The target is a DUF2470 domain-containing protein from Microbacterium.

Target sequence: MKRVTYDDATYLIAADAAEALSEYARVLAHAGSADAVTLRCLSSDGDAVQATFLLHAHTPLLVEPTSCELDAPDNGDAIGELRDRIDRMQHPASRGNEQP

Starting nanobody, numbered sequentially along the chain: QVQLVESGGGLVQAGGSLRLSCAASGYTSSLEVMGWYRQAPGKERELVAGILIKRGSTYYADSVKGRFTISRDNAKNTVYLQMNSLKPEDTAVYYCAALDASTVFFAYWGQGTQVTVSS

Folding the sequences together gives this model.
Amino acid sequence: MKRVTYDDATYLIAADAAEALSEYARVLAHAGSADAVTLRCLSSDGDAVQATFLLHAHTPLLVEPTSCELDAPDNGDAIGELRDRIDRMQHPASRGNEQP
Amino acid sequence: QVQLVESGGGLVQAGGSLRLSCAASGYTSSLEVMGWYRQAPGKERELVAGILIKRGSTYYADSVKGRFTISRDNAKNTVYLQMNSLKPEDTAVYYCAALDASTVFFAYWGQGTQVTVSS
């Protein structure tokens, strides 16, 4: 897992989910955009929780490697959605008909 | 299920003010984020302000910082966008949006309210 510090809170997140989150935050910051995303995490107390991240250029987000191999909550669907959004932002032509 | 209803849009002169309201109803206890998007003709929708329901942290797009304020009334499940020093560039349809614990991204959207700022 990786350690994610968001604002003044710390979470443990599956490494692939933490990496996708970090890349999305970087892509949003570069584009001058923002979004919110919910991931399944372990809290600092080891409880299974959902954490919602409001991502933008000034997001206080720090991702650190750990040697922790604890069972991370599954984020497979969220990772797919994150990667799709990253791809769409890096290839704007594919976003032409997006609406609410 | 969450339903969002916006109000408070209209026509205003440059330099003027408007206050948008977004009332949430339904299963509102699980809401995590509420925010305001806007979309001008021919432009992509952008998030202009957001608020984390539990933490109270706020976000503002650079184009509106210092002019717009997002706030929430917990008792009414209502989010407001106070829009001051309005510019013609703020002309857009404004959408309320929400994310709850059951979704990864913003999943609930209002129908939009028009804001028009005349020069």

Every structure and every effect on binding here is a computer prediction, and none has been measured.

## Design 1

We begin with V33N + Y59L, and the predicted verdict is strongly destabilizing for binding. In the parent, our best design so far, V33 of CDR1 rests on target A36 and T52, while Y59 of CDR2 covers target A34, L54 and H56. The variant has no reliable placement. Making a snug contact polar and removing a broad ring could each do harm, so we keep the parent.

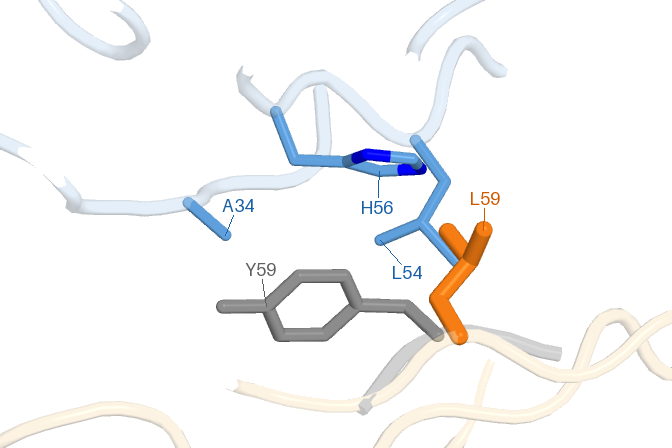
Y59L laid onto the parent's pose, with the old side chain gray, the new one orange, and target A34, L54 and H56 blue. Each close-up shows one of several predicted models, with close polar atoms joined by dashes; the text goes by what most predictions agree on, which may be fewer bonds.

## Design 2

The CDR2 variant G50E + R55K + S57N is predicted to bind far less tightly than the parent. Binder R55 forms salt bridges with target loop residues D7 and D8, while G50 and S57 only graze target L54 and D7, respectively. Afterward, the binding geometry is uncertain. Lysine keeps the charge but lacks arginine's forked tip, and glutamate may not fit where glycine sat. We drop all three.

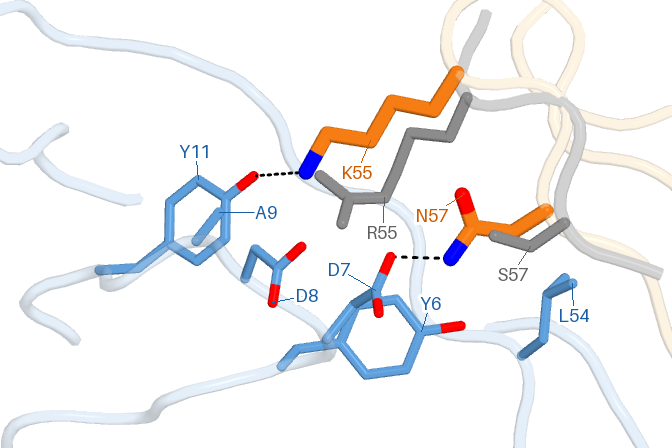
R55K and S57N, with target Y6, D7, D8, A9, Y11 and L54.

## Design 3

Owing to L52I + L99A + F106P, the modelled complex weakens. Binder L52 lies against target Y6 and L54. In CDR3, L99 meets target A36 and T52, and F106 also meets A36. The variant finds no convincing pose, perhaps because it loses cover over A36 or because proline constrains the loop. The parent stays.

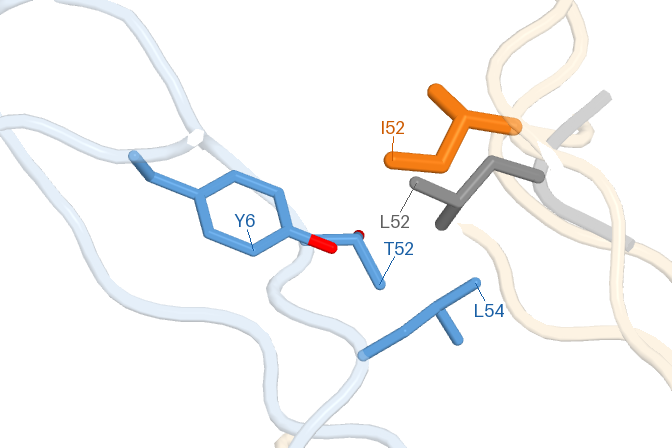
L52I, with target Y6, T52 and L54.

## Design 4

For E32R + A107G, predicted binding persists about unchanged. Binder E32 simply leans on target T52. Arginine keeps that contact and donates hydrogen bonds to T52 and the backbone of target Q50. Binder position 107 makes no steady contact either way. The new bonds bring this pair no clear advantage, and we leave it behind.

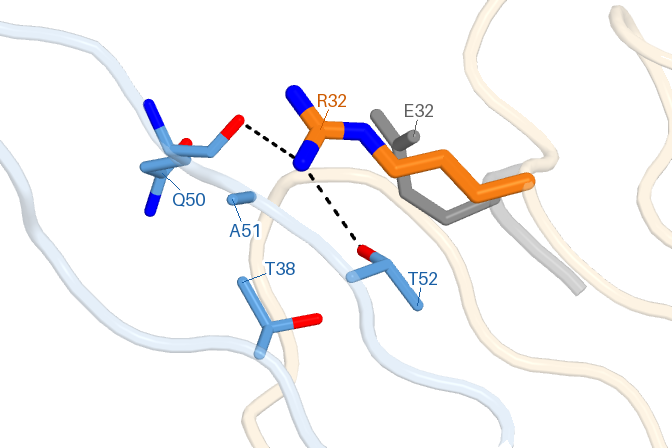
E32R, with target T38, Q50, A51 and T52.

## Design 5

Next is L52D, and the computed verdict is stabilizing for binding. Leucine sits firmly against target Y6 and L54, whereas aspartate only brushes them. Over in CDR3, binder A101 gains contact with target Q50. The local contacts don't explain the improvement, though a shorter side chain might let the nanobody settle differently. This becomes the parent.

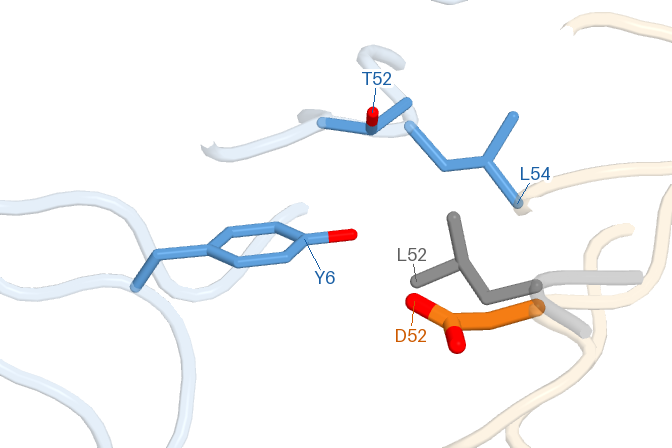
L52D, with target Y6, T52 and L54.

## Design 6

The E32F + L99V variant is expected to bind less tightly than the parent. At binder position 32, phenylalanine adds target Q50 to the existing T52 contact. Valine at 99 only skims target A36, T38 and T52, and binder A101 no longer nestles against Q50. The ring may be crowding A101, but we can't separate the edits, and neither is kept.

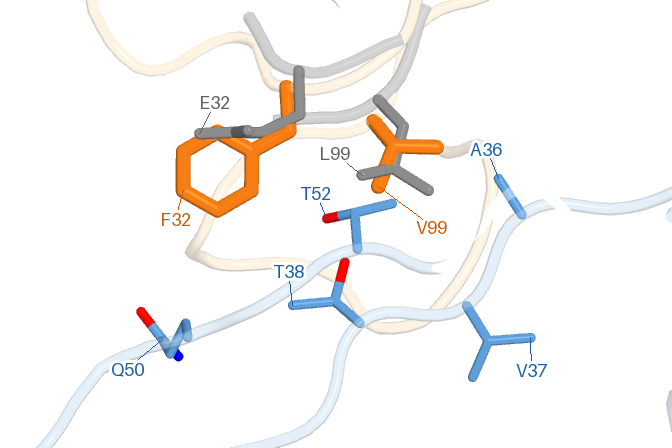
L99V and E32F, with target A36, V37, T38, Q50 and T52.

## Design 7

With E32R + V104T, the predicted complex strengthens. Binder R32 again hydrogen-bonds to target T52 and the Q50 backbone. In CDR3, threonine preserves valine's backbone pairing with target T38 and its contact with helix residue A78, while bringing a hydroxyl to that spot. Since E32R was part of a neutral pair earlier, it is tempting to credit threonine, but both the parent and the accompanying edit differ. Both edits go forward.

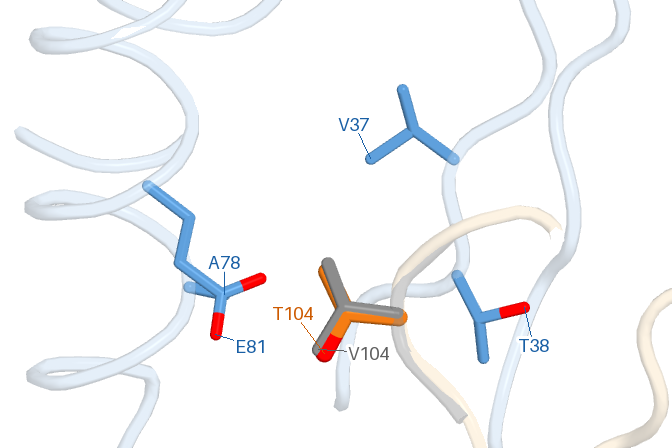
V104T, with target V37, T38, A78 and E81.

## Design 8

For Y59W + L99G, predicted binding improves. Tryptophan keeps tyrosine's contacts with target A34 and H56 and trades L54 for S33, spreading its larger ring over the target's loops. Glycine gives up leucine's contacts with target A36 and T52. Meanwhile, binder V33 gains contact with T52, and binder T104 now hydrogen-bonds to target E81. The pair may let the interface reseat, and we carry both forward.

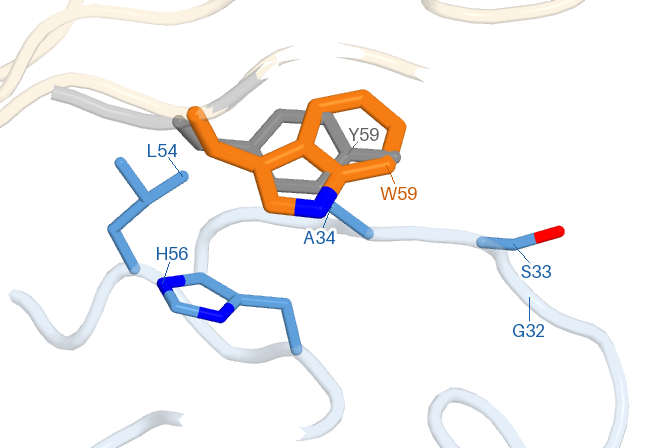
Y59W, with target G32, S33, A34, L54 and H56.

## Design 9

Now take W59Y + T104V, computed to be destabilizing for binding. Tyrosine still reaches target A34 and H56 but loses S33. Valine holds on to target T38 and A78 but has no hydroxyl to offer E81. Either loss could account for the decline, so W59 and T104 remain.

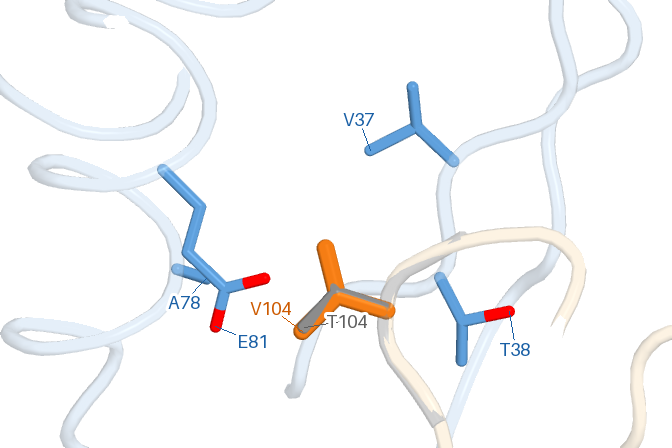
T104V, with target V37, T38, A78 and E81.

## Design 10

The R55G + F105L variant is predicted to bind much less tightly. In this parent, binder R55 lies against target Y6 and hydrogen-bonds to Y11. Binder F105 sits between target strand residue V37 and helix residues E81, L82 and R85. The variant cannot be placed with confidence. Glycine removes one side chain entirely, and leucine may underfill the ring's pocket. We discard both.

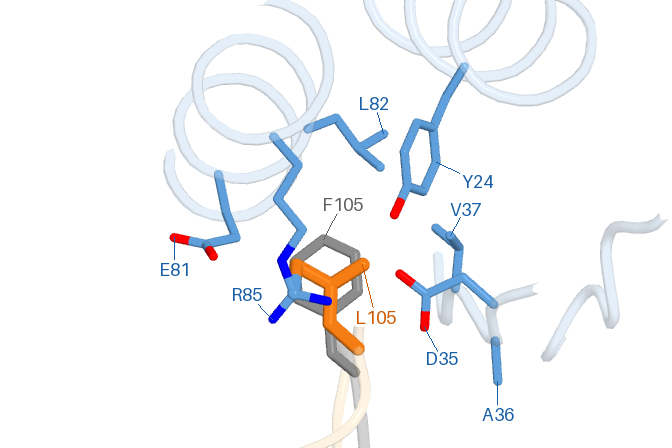
F105L, with target Y24, D35, A36, V37, E81, L82 and R85.

## Design 11

As a result of S57R, the modelled complex weakens. Serine, in CDR2, makes only glancing contact with target L54. Arginine gains a salt bridge to target D7, but over in CDR3, T104 loses its hydrogen bond to target E81. Reaching for one attractive contact may shift the binder at another's expense. Serine stays.

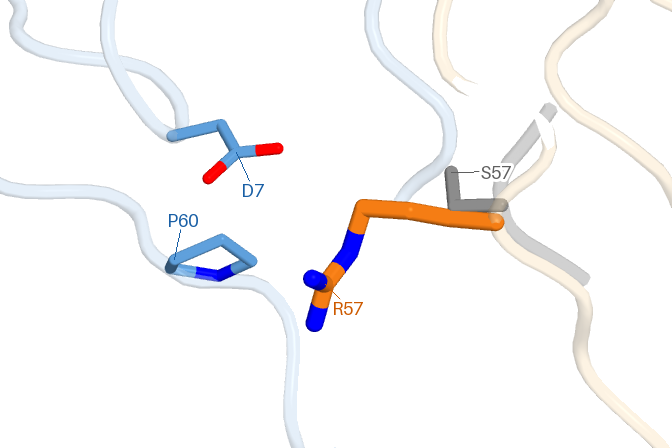
S57R, with target D7 and P60.

## Design 12

For A101E, binding is expected to deteriorate. Alanine fits against target Q50. Glutamate replaces that fit with a backbone hydrogen bond, and binder R32 loses its own bond to the Q50 backbone. A long acidic side chain might crowd this corner or draw the arginine away. We keep alanine.

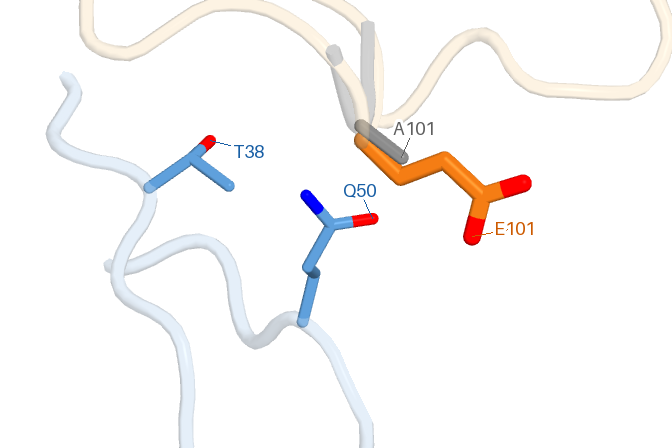
A101E, with target T38 and Q50.

## Design 13

The edits are T104Y + F105H, and the prediction is sharply destabilizing for binding. In the parent, these neighbors engage target T38, V37 and the helix from A78 to R85. The variant has no dependable pose. Tyrosine may be too bulky for threonine's place, and histidine too polar for phenylalanine's. Neither is adopted.

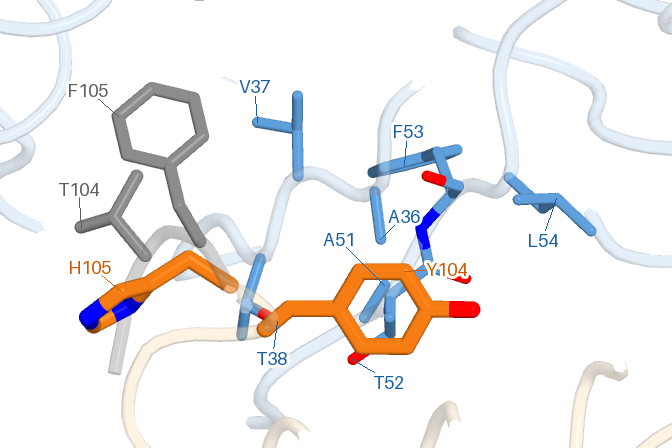
T104Y and F105H laid onto the parent's pose, with target A36, V37, T38, A51, T52, F53 and L54.

## Design 14

On its own, T104V gives a variant predicted to bind far less tightly. Valine has nearly threonine's shape but cannot hydrogen-bond to target E81, and no trustworthy pose emerges. That suggests the hydroxyl matters in this parent. Be cautious about the size, though: the same edit alongside W59Y costs less and keeps its pose, which the contacts don't explain. Threonine stays.

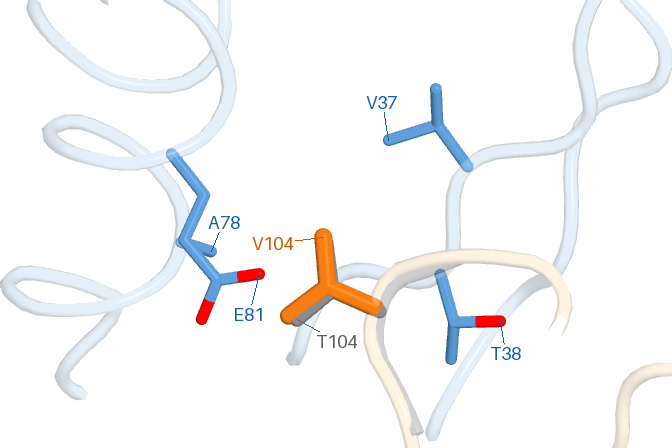
T104V, with target V37, T38, A78 and E81.

## Design 15

Owing to T104P + F105Y, the computed complex weakens greatly, and its arrangement becomes unclear. Proline has neither a hydroxyl for target E81 nor a backbone NH, which could upset the pairing with target T38. Tyrosine brings a polar tip to the pocket by target V37 and L82. Either could be responsible, and the parent stands.

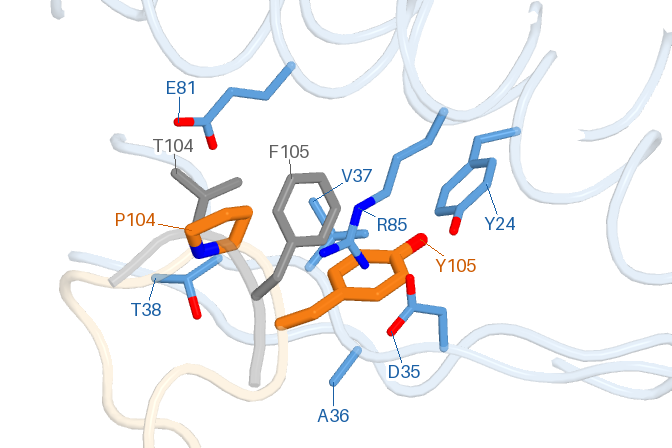
F105Y and T104P laid onto the parent's pose, with target Y24, D35, A36, V37, T38, E81 and R85.

## Design 16

For L31I + I51T + T103S, predicted binding improves. Binder position 31 stays clear of the target, and 51 still only grazes target L54. Serine at 103 loses threonine's backbone hydrogen bond to target T38. Yet binder R32 now rests against target Q50, and binder A101 gains a backbone hydrogen bond to it. The benefit seems indirect, perhaps through loop shape, and all three edits are kept.

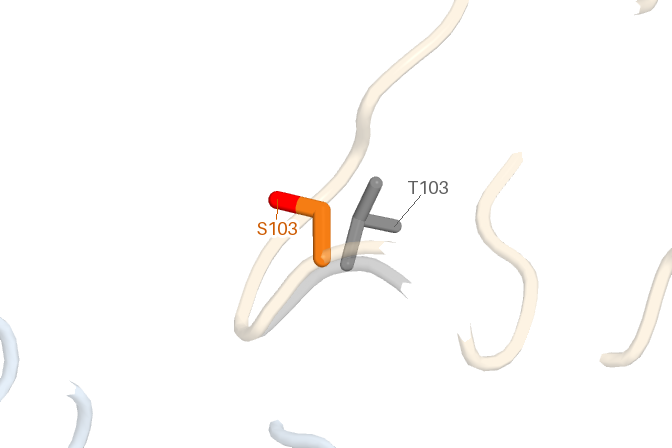
T103S, with no target residue close enough to be drawn.

## What this target wants

Design 16 is the best overall, predicted to bind far better than the start, with a confidently modelled interface. It carries L31I + E32R + I51T + L52D + Y59W + L99G + T103S + V104T.

Final sequence: QVQLVESGGGLVQAGGSLRLSCAASGYTSSIRVMGWYRQAPGKERELVAGTDIKRGSTWYADSVKGRFTISRDNAKNTVYLQMNSLKPEDTAVYYCAAGDASSTFFAYWGQGTQVTVSS

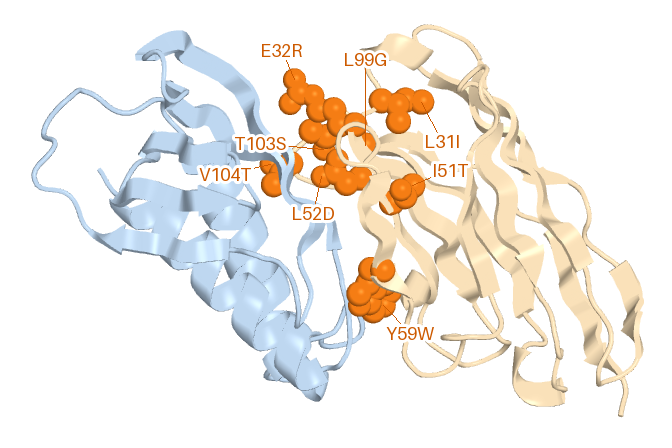
The final complex, with the target pale blue, the binder pale orange, and side chains that differ from the start as orange spheres.

In CDR3, the predictions favor threonine at 104, pairing its backbone with target T38 and offering a hydroxyl to E81. Beside it, they favor phenylalanine at 105, between target V37 and the helix, although F105 is never edited alone. Small A101 shares target Q50 with a hydrogen-bond donor, CDR1's R32, while binder V33 and F106 cover target A36. Position 99 can do without a side chain in this setting.

In CDR2, they favor a short, polar aspartate at 52, which ends up hydrogen-bonded to target Y6. The best design also has arginine at 55, forming a salt bridge with target D7, and a broad aromatic at 59 over target S33, A34 and H56. From the framework, E44 pairs with target R95, and L47 touches target A34, though neither is tested.

The predictions argue against arginine at 57, glutamate at 101 and removing the hydroxyl at 104. Every combination that replaces V33, R55 or F105 also fares much worse. Above all, they favor judging the whole interface, because a new contact in one loop can come with a lost one in another.